# Nanobody substitutions against a Bacillota ABC transporter family protein

Target, an ABC transporter family protein from Bacillota (possibly a single domain): MRLLETEKLTKTFGGLTAVSQVDMHVDSGEILGLIGPNGAGKTTFFNLISGLYQPTAGEIIFQNQRVHGFKGYQMAEAGIARTFQNIRLLSSLSVLENVLLGSYTRGKAGLWGAILKGKRVRDEEKRVRQESMEQLELVGLQDYAHQPAGVLSYGQQRKLEIARALAIYPALLLLDEPTAGMNAEEVEEIMSLVRYLKSHNKTIVLIEHNMHLVMNLCERLIVFDHGEKVASGSPQEIQTNPLVIEAYLGKEGDDE

Starting binder, a 123-residue nanobody: QLQLQESGPGLVKPSETLSLTCTVSGGSVSNNSYLWSWIRQPPGKGLEWIGHILLDMLTFYNPSLENRVTISVDTSKNQFSLKLSSVTAADTAVYYCARIRVDYASGDTYDYRGQGTLVTVSS

The two are predicted to dock like this:
Amino acid sequence: MRLLETEKLTKTFGGLTAVSQVDMHVDSGEILGLIGPNGAGKTTFFNLISGLYQPTAGEIIFQNQRVHGFKGYQMAEAGIARTFQNIRLLSSLSVLENVLLGSYTRGKAGLWGAILKGKRVRDEEKRVRQESMEQLELVGLQDYAHQPAGVLSYGQQRKLEIARALAIYPALLLLDEPTAGMNAEEVEEIMSLVRYLKSHNKTIVLIEHNMHLVMNLCERLIVFDHGEKVASGSPQEIQTNPLVIEAYLGKEGDDE
Amino acid sequence: QLQLQESGPGLVKPSETLSLTCTVSGGSVSNNSYLWSWIRQPPGKGLEWIGHILLDMLTFYNPSLENRVTISVDTSKNQFSLKLSSVTAADTAVYYCARIRVDYASGDTYDYRGQGTLVTVSS
């Protein structure tokens, strides 16, 4: 069942076409990898489907609803959540409090406004705190809930960012290089977490450069080059695809 | 353009309540993309966050101050306020109101800050 679909999705910046007529889909319950050379349009594509950028042209369809004009909070209300490589936690707030922000900033603001006049704010706050603790348990950070987020290791901070994204109970989770800067043991922990989330009915799209992760975790890959989708298929199919090999030649020499 | 301006008494007696108001212009306190914050800088010290509020619903307080701090919003006046009870000389500081963007690009970075107001706790 298709959860997300794009049709001719295009984004230009002052004459530069960063994403060019991309047709793609995501099926419910899959782990999809988005790969390609640096500058190929992967992050711009994530910014489009998360609502940080508005498309120049084309459509985004999510759960059979046109969402390609939605802003970030509207995408979150619709059920799309993401992490960022550069997201900074509020390091002085507790681990639990960082997760709570995900609920209030992304998906429930309009509903909360209506409820405030009905005097249910305290009951909803207790419920959201309990739900946030459940997200921390999901990522294994429950024992740190009341400590400042700044005391967490780098790997733990990544898990916290995932828990914060989960706070709106998304149908689609976008992970932007979730293992960047991690050692091999930490990478395996993130891979185990992603498999666990999938087994609990999450659909996951991730951008990654770690080919071990990509080949062992993702069920299907989409390859971007110069803002276009140049290939799609299983990891095995992509590994031997001449167009993919060609797209990486001459571009793989660019360090990030 | 967004502007934040602190107002309130510059002198507070020990054991009393410090009360400050931040008036927001060029934006709305009712926007769920932002935390509205109070921070302070004691003489010769770095900045210390006091607390944040989101939509007059969710408050976050520095644990060292949480028993004495109340932050509230008045949406009709587009203001948010700080009350710090039982003050001592250690609460003498420049107090700033500030804003943090908390969408996907958020962090501990205040994108707007008021000019600050000195509050002295003295007999």

In the starting model, the binder's CDR2 loop lay across a largely hydrophobic target surface that included Leu93, Leu101 and Tyr104. CDR3 reached target Leu52, Phe84, Thr105 and the loop carrying Leu90 and Ser91. Numbering is sequential along each chain and follows no antibody scheme, and both chains have a Tyr104 and a Gly107. All structures and effects on binding were computational predictions, not measurements.

## Step 1: Tyrosine in place of Phe60

The predicted effect on binding of tyrosine in place of binder Phe60 was strongly negative. In CDR2, phenylalanine had rested against target Leu93, Glu97 and Leu101, but the variant could not be placed reliably. The added hydroxyl may have been costly to bury beside the leucines. The starting design was kept.

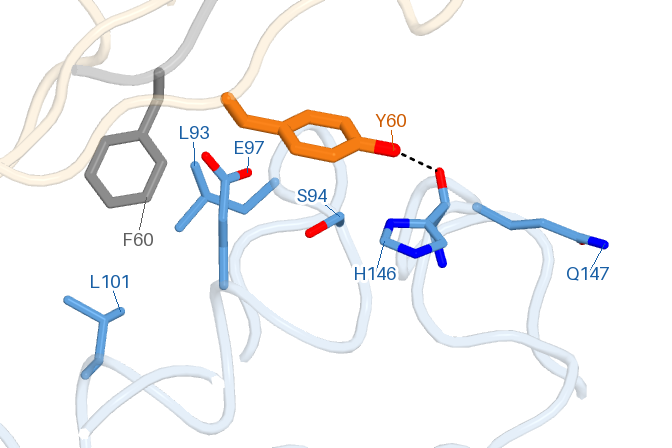
Tyrosine (orange) in place of binder Phe60 (gray), with target residues in blue, including Leu93, Glu97 and Leu101. Here and below, any dashes link polar atoms that lie close in one sampled model; some don't hold up in repeat predictions, and the text doesn't count them.

## Step 2: Asparagine in place of Leu54, leucine in place of Gly107

Incorporating asparagine in place of binder Leu54 and leucine in place of binder Gly107 was predicted to reduce affinity sharply. Leu54, in CDR2, had leaned on target Tyr104, while the CDR3 glycine had grazed target Leu89 and Leu90. No dependable binding arrangement emerged. Lost hydrophobic contact or a crowded loop could have been responsible, and neither substitution was kept.

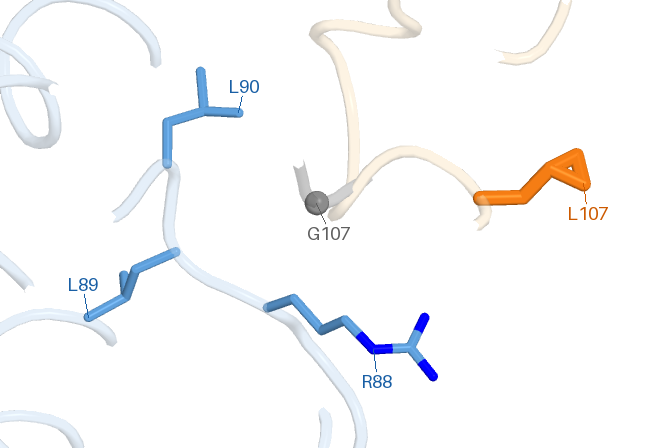
Leucine in place of binder Gly107, overlaid on the earlier pose, with target Arg88, Leu89 and Leu90.

## Step 3: Histidine in place of Phe60

Histidine in place of binder Phe60 seemed highly unfavorable to modelled binding. The binder no longer had a well-defined position on the target. Like tyrosine, histidine brought polar atoms to a spot facing target Leu93 and Leu101, suggesting that an aromatic ring alone was not enough. The starting design remained the best so far.

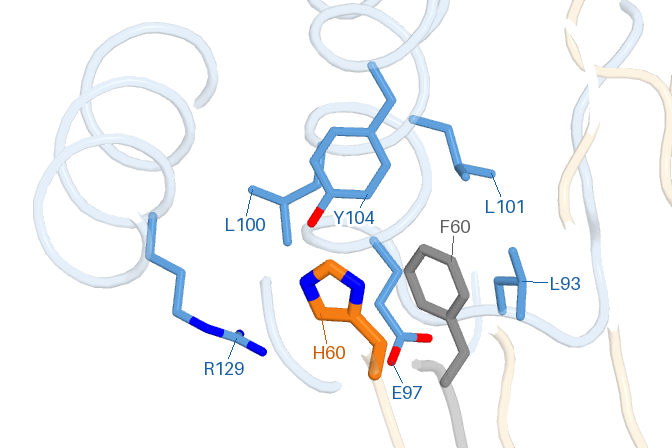
Histidine in place of binder Phe60, with target residues including Leu93, Glu97 and Leu101.

## Step 4: Leucine in place of Phe60, asparagine in place of Asp108

The computed effect of leucine in place of binder Phe60, together with asparagine in place of binder Asp108, was strongly negative. Asp108, in CDR3, had sat against target Leu90 and hydrogen-bonded to the backbone and side chain of target Ser91. The variant's placement was too uncertain to show new contacts. Neutral asparagine may have accepted those bonds less well, or leucine may have fitted the phenylalanine's site poorly. Both were dropped.

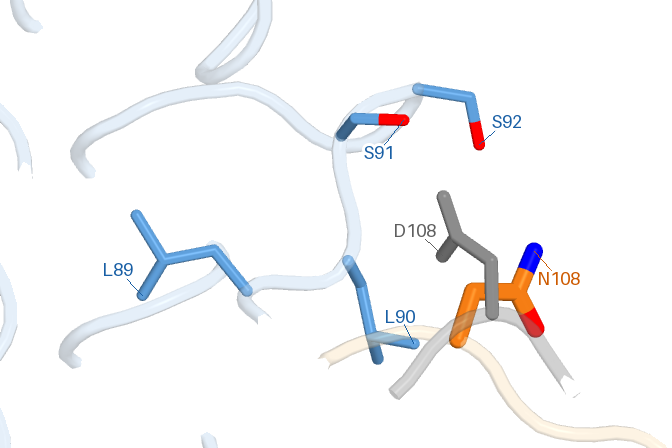
Asparagine in place of binder Asp108, overlaid on the earlier pose, with target Leu89 through Ser92.

## Step 5: Isoleucine in place of Phe60

Incorporating isoleucine in place of binder Phe60 was predicted to boost affinity. Isoleucine stayed against target Leu93 and Glu97 but no longer reached Leu101. It kept the position nonpolar, although the contacts alone did not explain the gain. This variant became the best design so far.

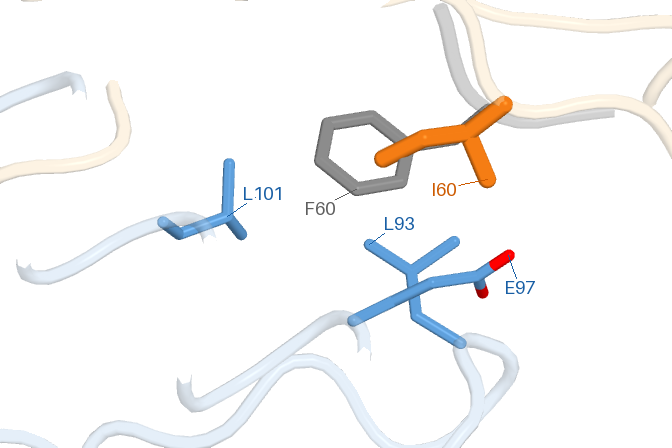
Isoleucine in place of binder Phe60, with target Leu93, Glu97 and Leu101.

## Step 6: Arginine in place of Asn32

Arginine in place of binder Asn32 appeared favorable to predicted binding. The CDR1 asparagine had hydrogen-bonded to the backbone of target Tyr104 and Thr105. Arginine bonded to the backbone of target Tyr104 and Gly107 and lay against target Leu111, while binder Val102 lost contact with target Leu101. Arginine's length probably let it reach backbone carbonyls while adding nonpolar contact. It was carried forward with Ile60.

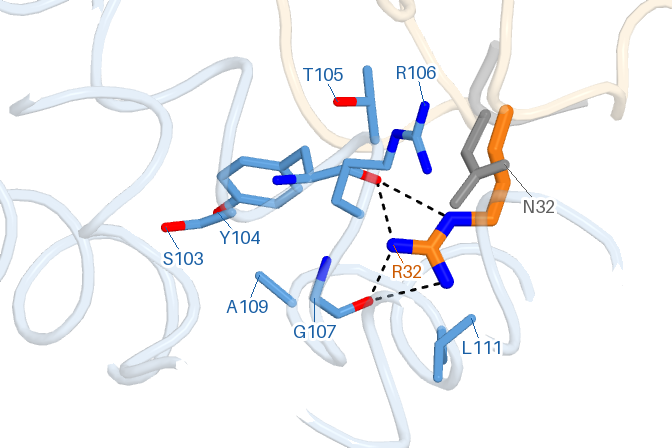
Arginine in place of binder Asn32, with target residues including Tyr104, Thr105, Gly107 and Leu111.

## Step 7: Tyrosine in place of Asp103, aspartate in place of Tyr104

The modelled effect of tyrosine in place of binder Asp103 and aspartate in place of binder Tyr104 was roughly neutral. In CDR3, Asp103 had only brushed target Arg106, whereas Tyr103 settled against target Arg106 and Arg164. Binder Tyr104 had contacted target Leu52, Phe84 and Arg106 and bonded through its backbone to Arg88, but aspartate merely skimmed them.

Binder Val102 also regained target Leu101, while binder Asp108 lost its hold on target Ser91. Gains and losses may have cancelled, and the pair was not kept.

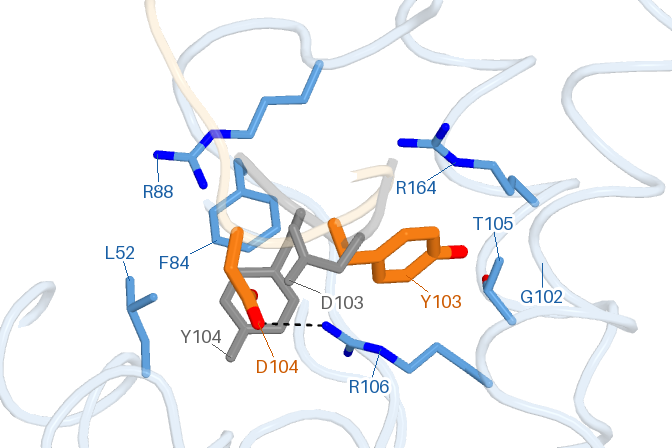
Tyrosine and aspartate in place of binder Asp103 and Tyr104, with target residues including Phe84, Arg88, Arg106 and Arg164.

## Step 8: Isoleucine in place of Met57

Incorporating isoleucine in place of binder Met57 was predicted to leave affinity about the same. Both side chains at this CDR2 position met target Tyr104, Gly110 and Gly113. Only methionine reached target Val121, a contact that apparently mattered little. Met57 stayed.

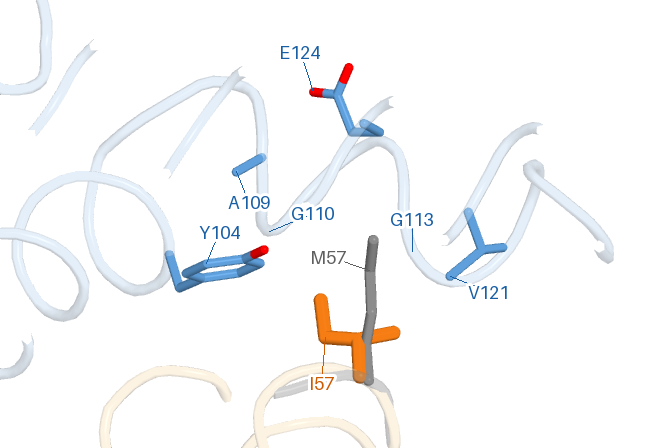
Isoleucine in place of binder Met57, with target residues including Tyr104, Gly110, Gly113 and Val121.

## Step 9: Glycine in place of Ala105, threonine in place of Ser106

Glycine in place of binder Ala105, with threonine in place of binder Ser106, seemed favorable to computed binding. Both original CDR3 residues had lain at the edge of contact with target Arg88. Gly105 now hydrogen-bonded to it through the backbone, while Thr106 made no lasting contact. Nearby, binder Asp103 closed against target Arg106 in a salt bridge.

Glycine's flexibility may have let the loop settle, but neither substitution was tried alone. Both joined the best design so far.

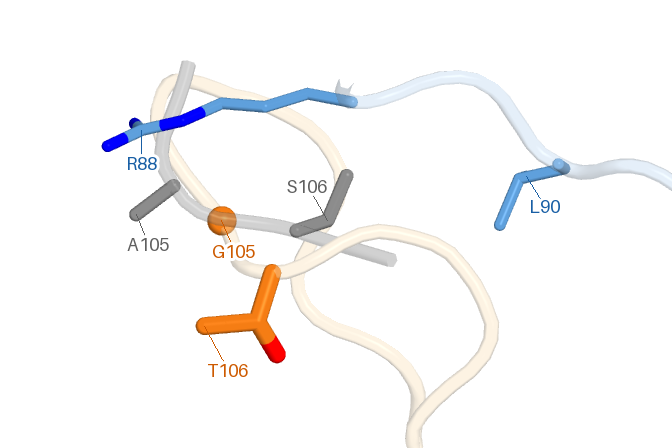
Glycine and threonine in place of binder Ala105 and Ser106, with target Arg88 and Leu90.

## Step 10: Aspartate in place of Tyr104

The predicted effect of aspartate in place of binder Tyr104, now on its own, was negative. The backbone hydrogen bond to target Arg88 survived, but packing against target Arg82, Phe84 and Arg106 disappeared. Even among arginines, a negative charge apparently could not replace the ring's broad surface, a loss that the neighboring tyrosine may have offset in step 7. Binder Tyr104 was retained.

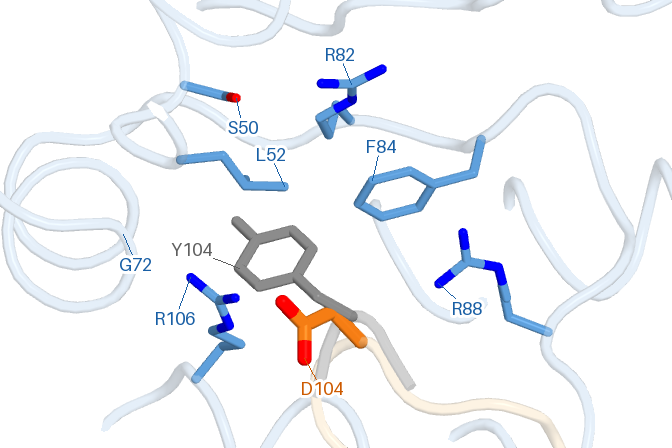
Aspartate in place of binder Tyr104, with target residues including Arg82, Phe84, Arg88 and Arg106.

## Step 11: Isoleucine in place of Leu35

Incorporating isoleucine in place of binder Leu35 was predicted to reduce affinity greatly. The CDR1 leucine had touched target Leu101, and the variant yielded no trustworthy complex. Because the two residues are similarly hydrophobic isomers, the likely cause was shape, with isoleucine branching closer to the backbone. Leu35 stayed.

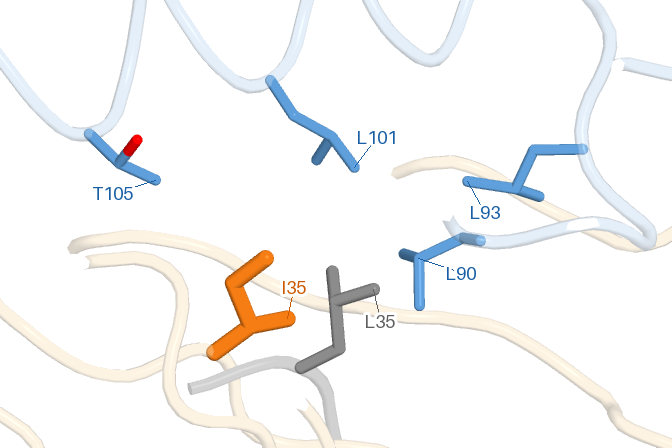
Isoleucine in place of binder Leu35, with target Leu90, Leu93, Leu101 and Thr105.

## Step 12: Phenylalanine in place of Ile60

Phenylalanine in place of binder Ile60 seemed inconsequential for predicted binding. The restored ring kept target Leu93 and Glu97 and added Leu101. However, binder Leu35 lost its contact with that same Leu101, and binder Asp103 no longer packed against target Arg106. Isoleucine's earlier advantage may therefore have depended on the surrounding sequence. Ile60 was kept.

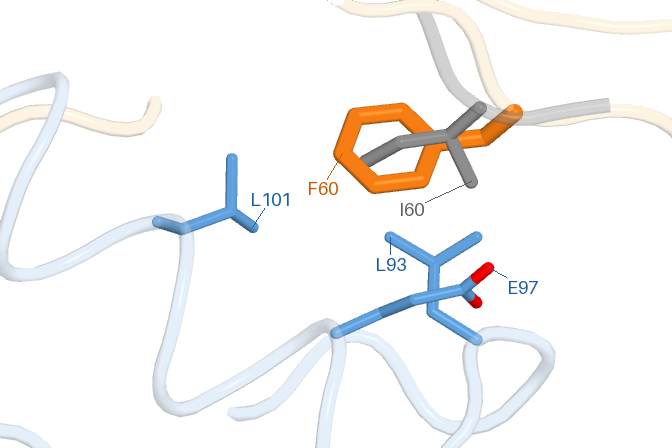
Phenylalanine in place of binder Ile60, with target Leu93, Glu97 and Leu101.

## Step 13: Tyrosine in place of Leu54, asparagine in place of Gly107

The computed effect of tyrosine in place of binder Leu54 and asparagine in place of binder Gly107 was negative. Tyr54 kept leucine's contact with target Tyr104 and added Thr105. Asn107 hydrogen-bonded to the backbone of target Leu89, which glycine had only grazed.

Elsewhere, binder Arg32 lost its bond to the backbone of target Gly107, and binder Asp103 lost its salt bridge and packing with target Arg106. These losses plausibly outweighed the local gains, and the pair was dropped.

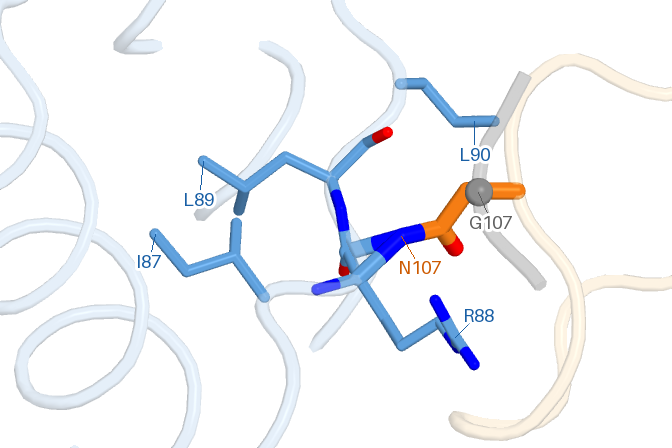
Asparagine in place of binder Gly107, with target Ile87 through Leu90.

## Step 14: Histidine in place of Asp108

Incorporating histidine in place of binder Asp108 was predicted to reduce affinity severely. Aspartate had nestled against target Leu90 and Ser91, hydrogen-bonding to the serine's backbone and side chain, whereas histidine held no consistent contact. The bulkier, mostly neutral ring presumably could not reproduce the carboxylate's geometry. Asp108 stayed.

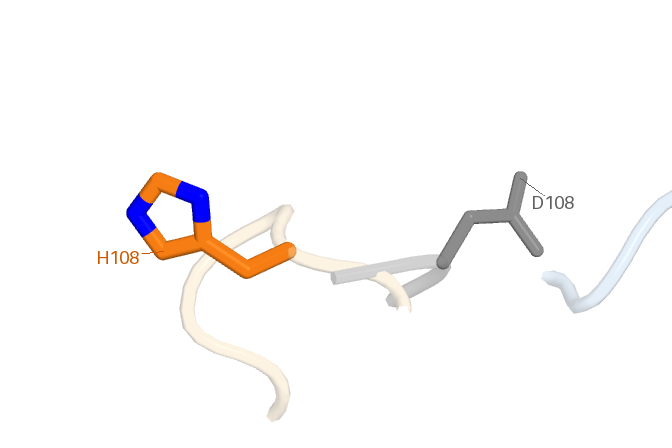
Histidine in place of binder Asp108, with the earlier binder overlaid on the new pose and no target residue near enough to draw.

## The best design and what the predictions favor

The best design overall carried Arg32, Ile60, Gly105 and Thr106: QLQLQESGPGLVKPSETLSLTCTVSGGSVSNRSYLWSWIRQPPGKGLEWIGHILLDMLTIYNPSLENRVTISVDTSKNQFSLKLSSVTAADTAVYYCARIRVDYGTGDTYDYRGQGTLVTVSS

Its predicted binding ranked far above that of the starting design, and its interface was modelled with moderate confidence.

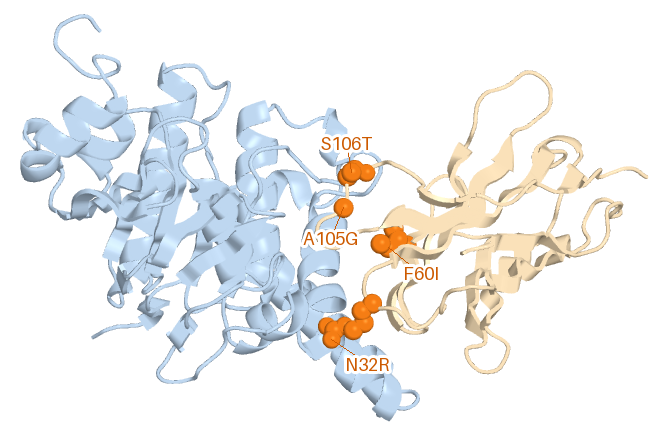
The whole final complex, with the target pale blue, the binder pale orange and side chains that differ from the start as orange spheres.

The predictions favored nonpolar binder side chains over target Leu93, Leu101 and Tyr104. That meant leucine at 35, isoleucine or phenylalanine at 60, and methionine or isoleucine at 57. Leucine also remained at 54, though it was only varied alongside another substitution.

Around that patch, they favored arginine at binder position 32 to reach the target backbone, aspartate at 108 to hold target Ser91, and tyrosine at 104 to cover target Phe84 and nearby arginines. Binder Gly105 and Thr106 were favored as a pair, accompanied by a salt bridge from binder Asp103 to target Arg106.

They argued against polar rings at binder position 60, isoleucine at 35, histidine at 108 and aspartate alone at 104. Both pairs that changed binder Leu54 and enlarged binder Gly107 also fared worse, even the one that added local contacts.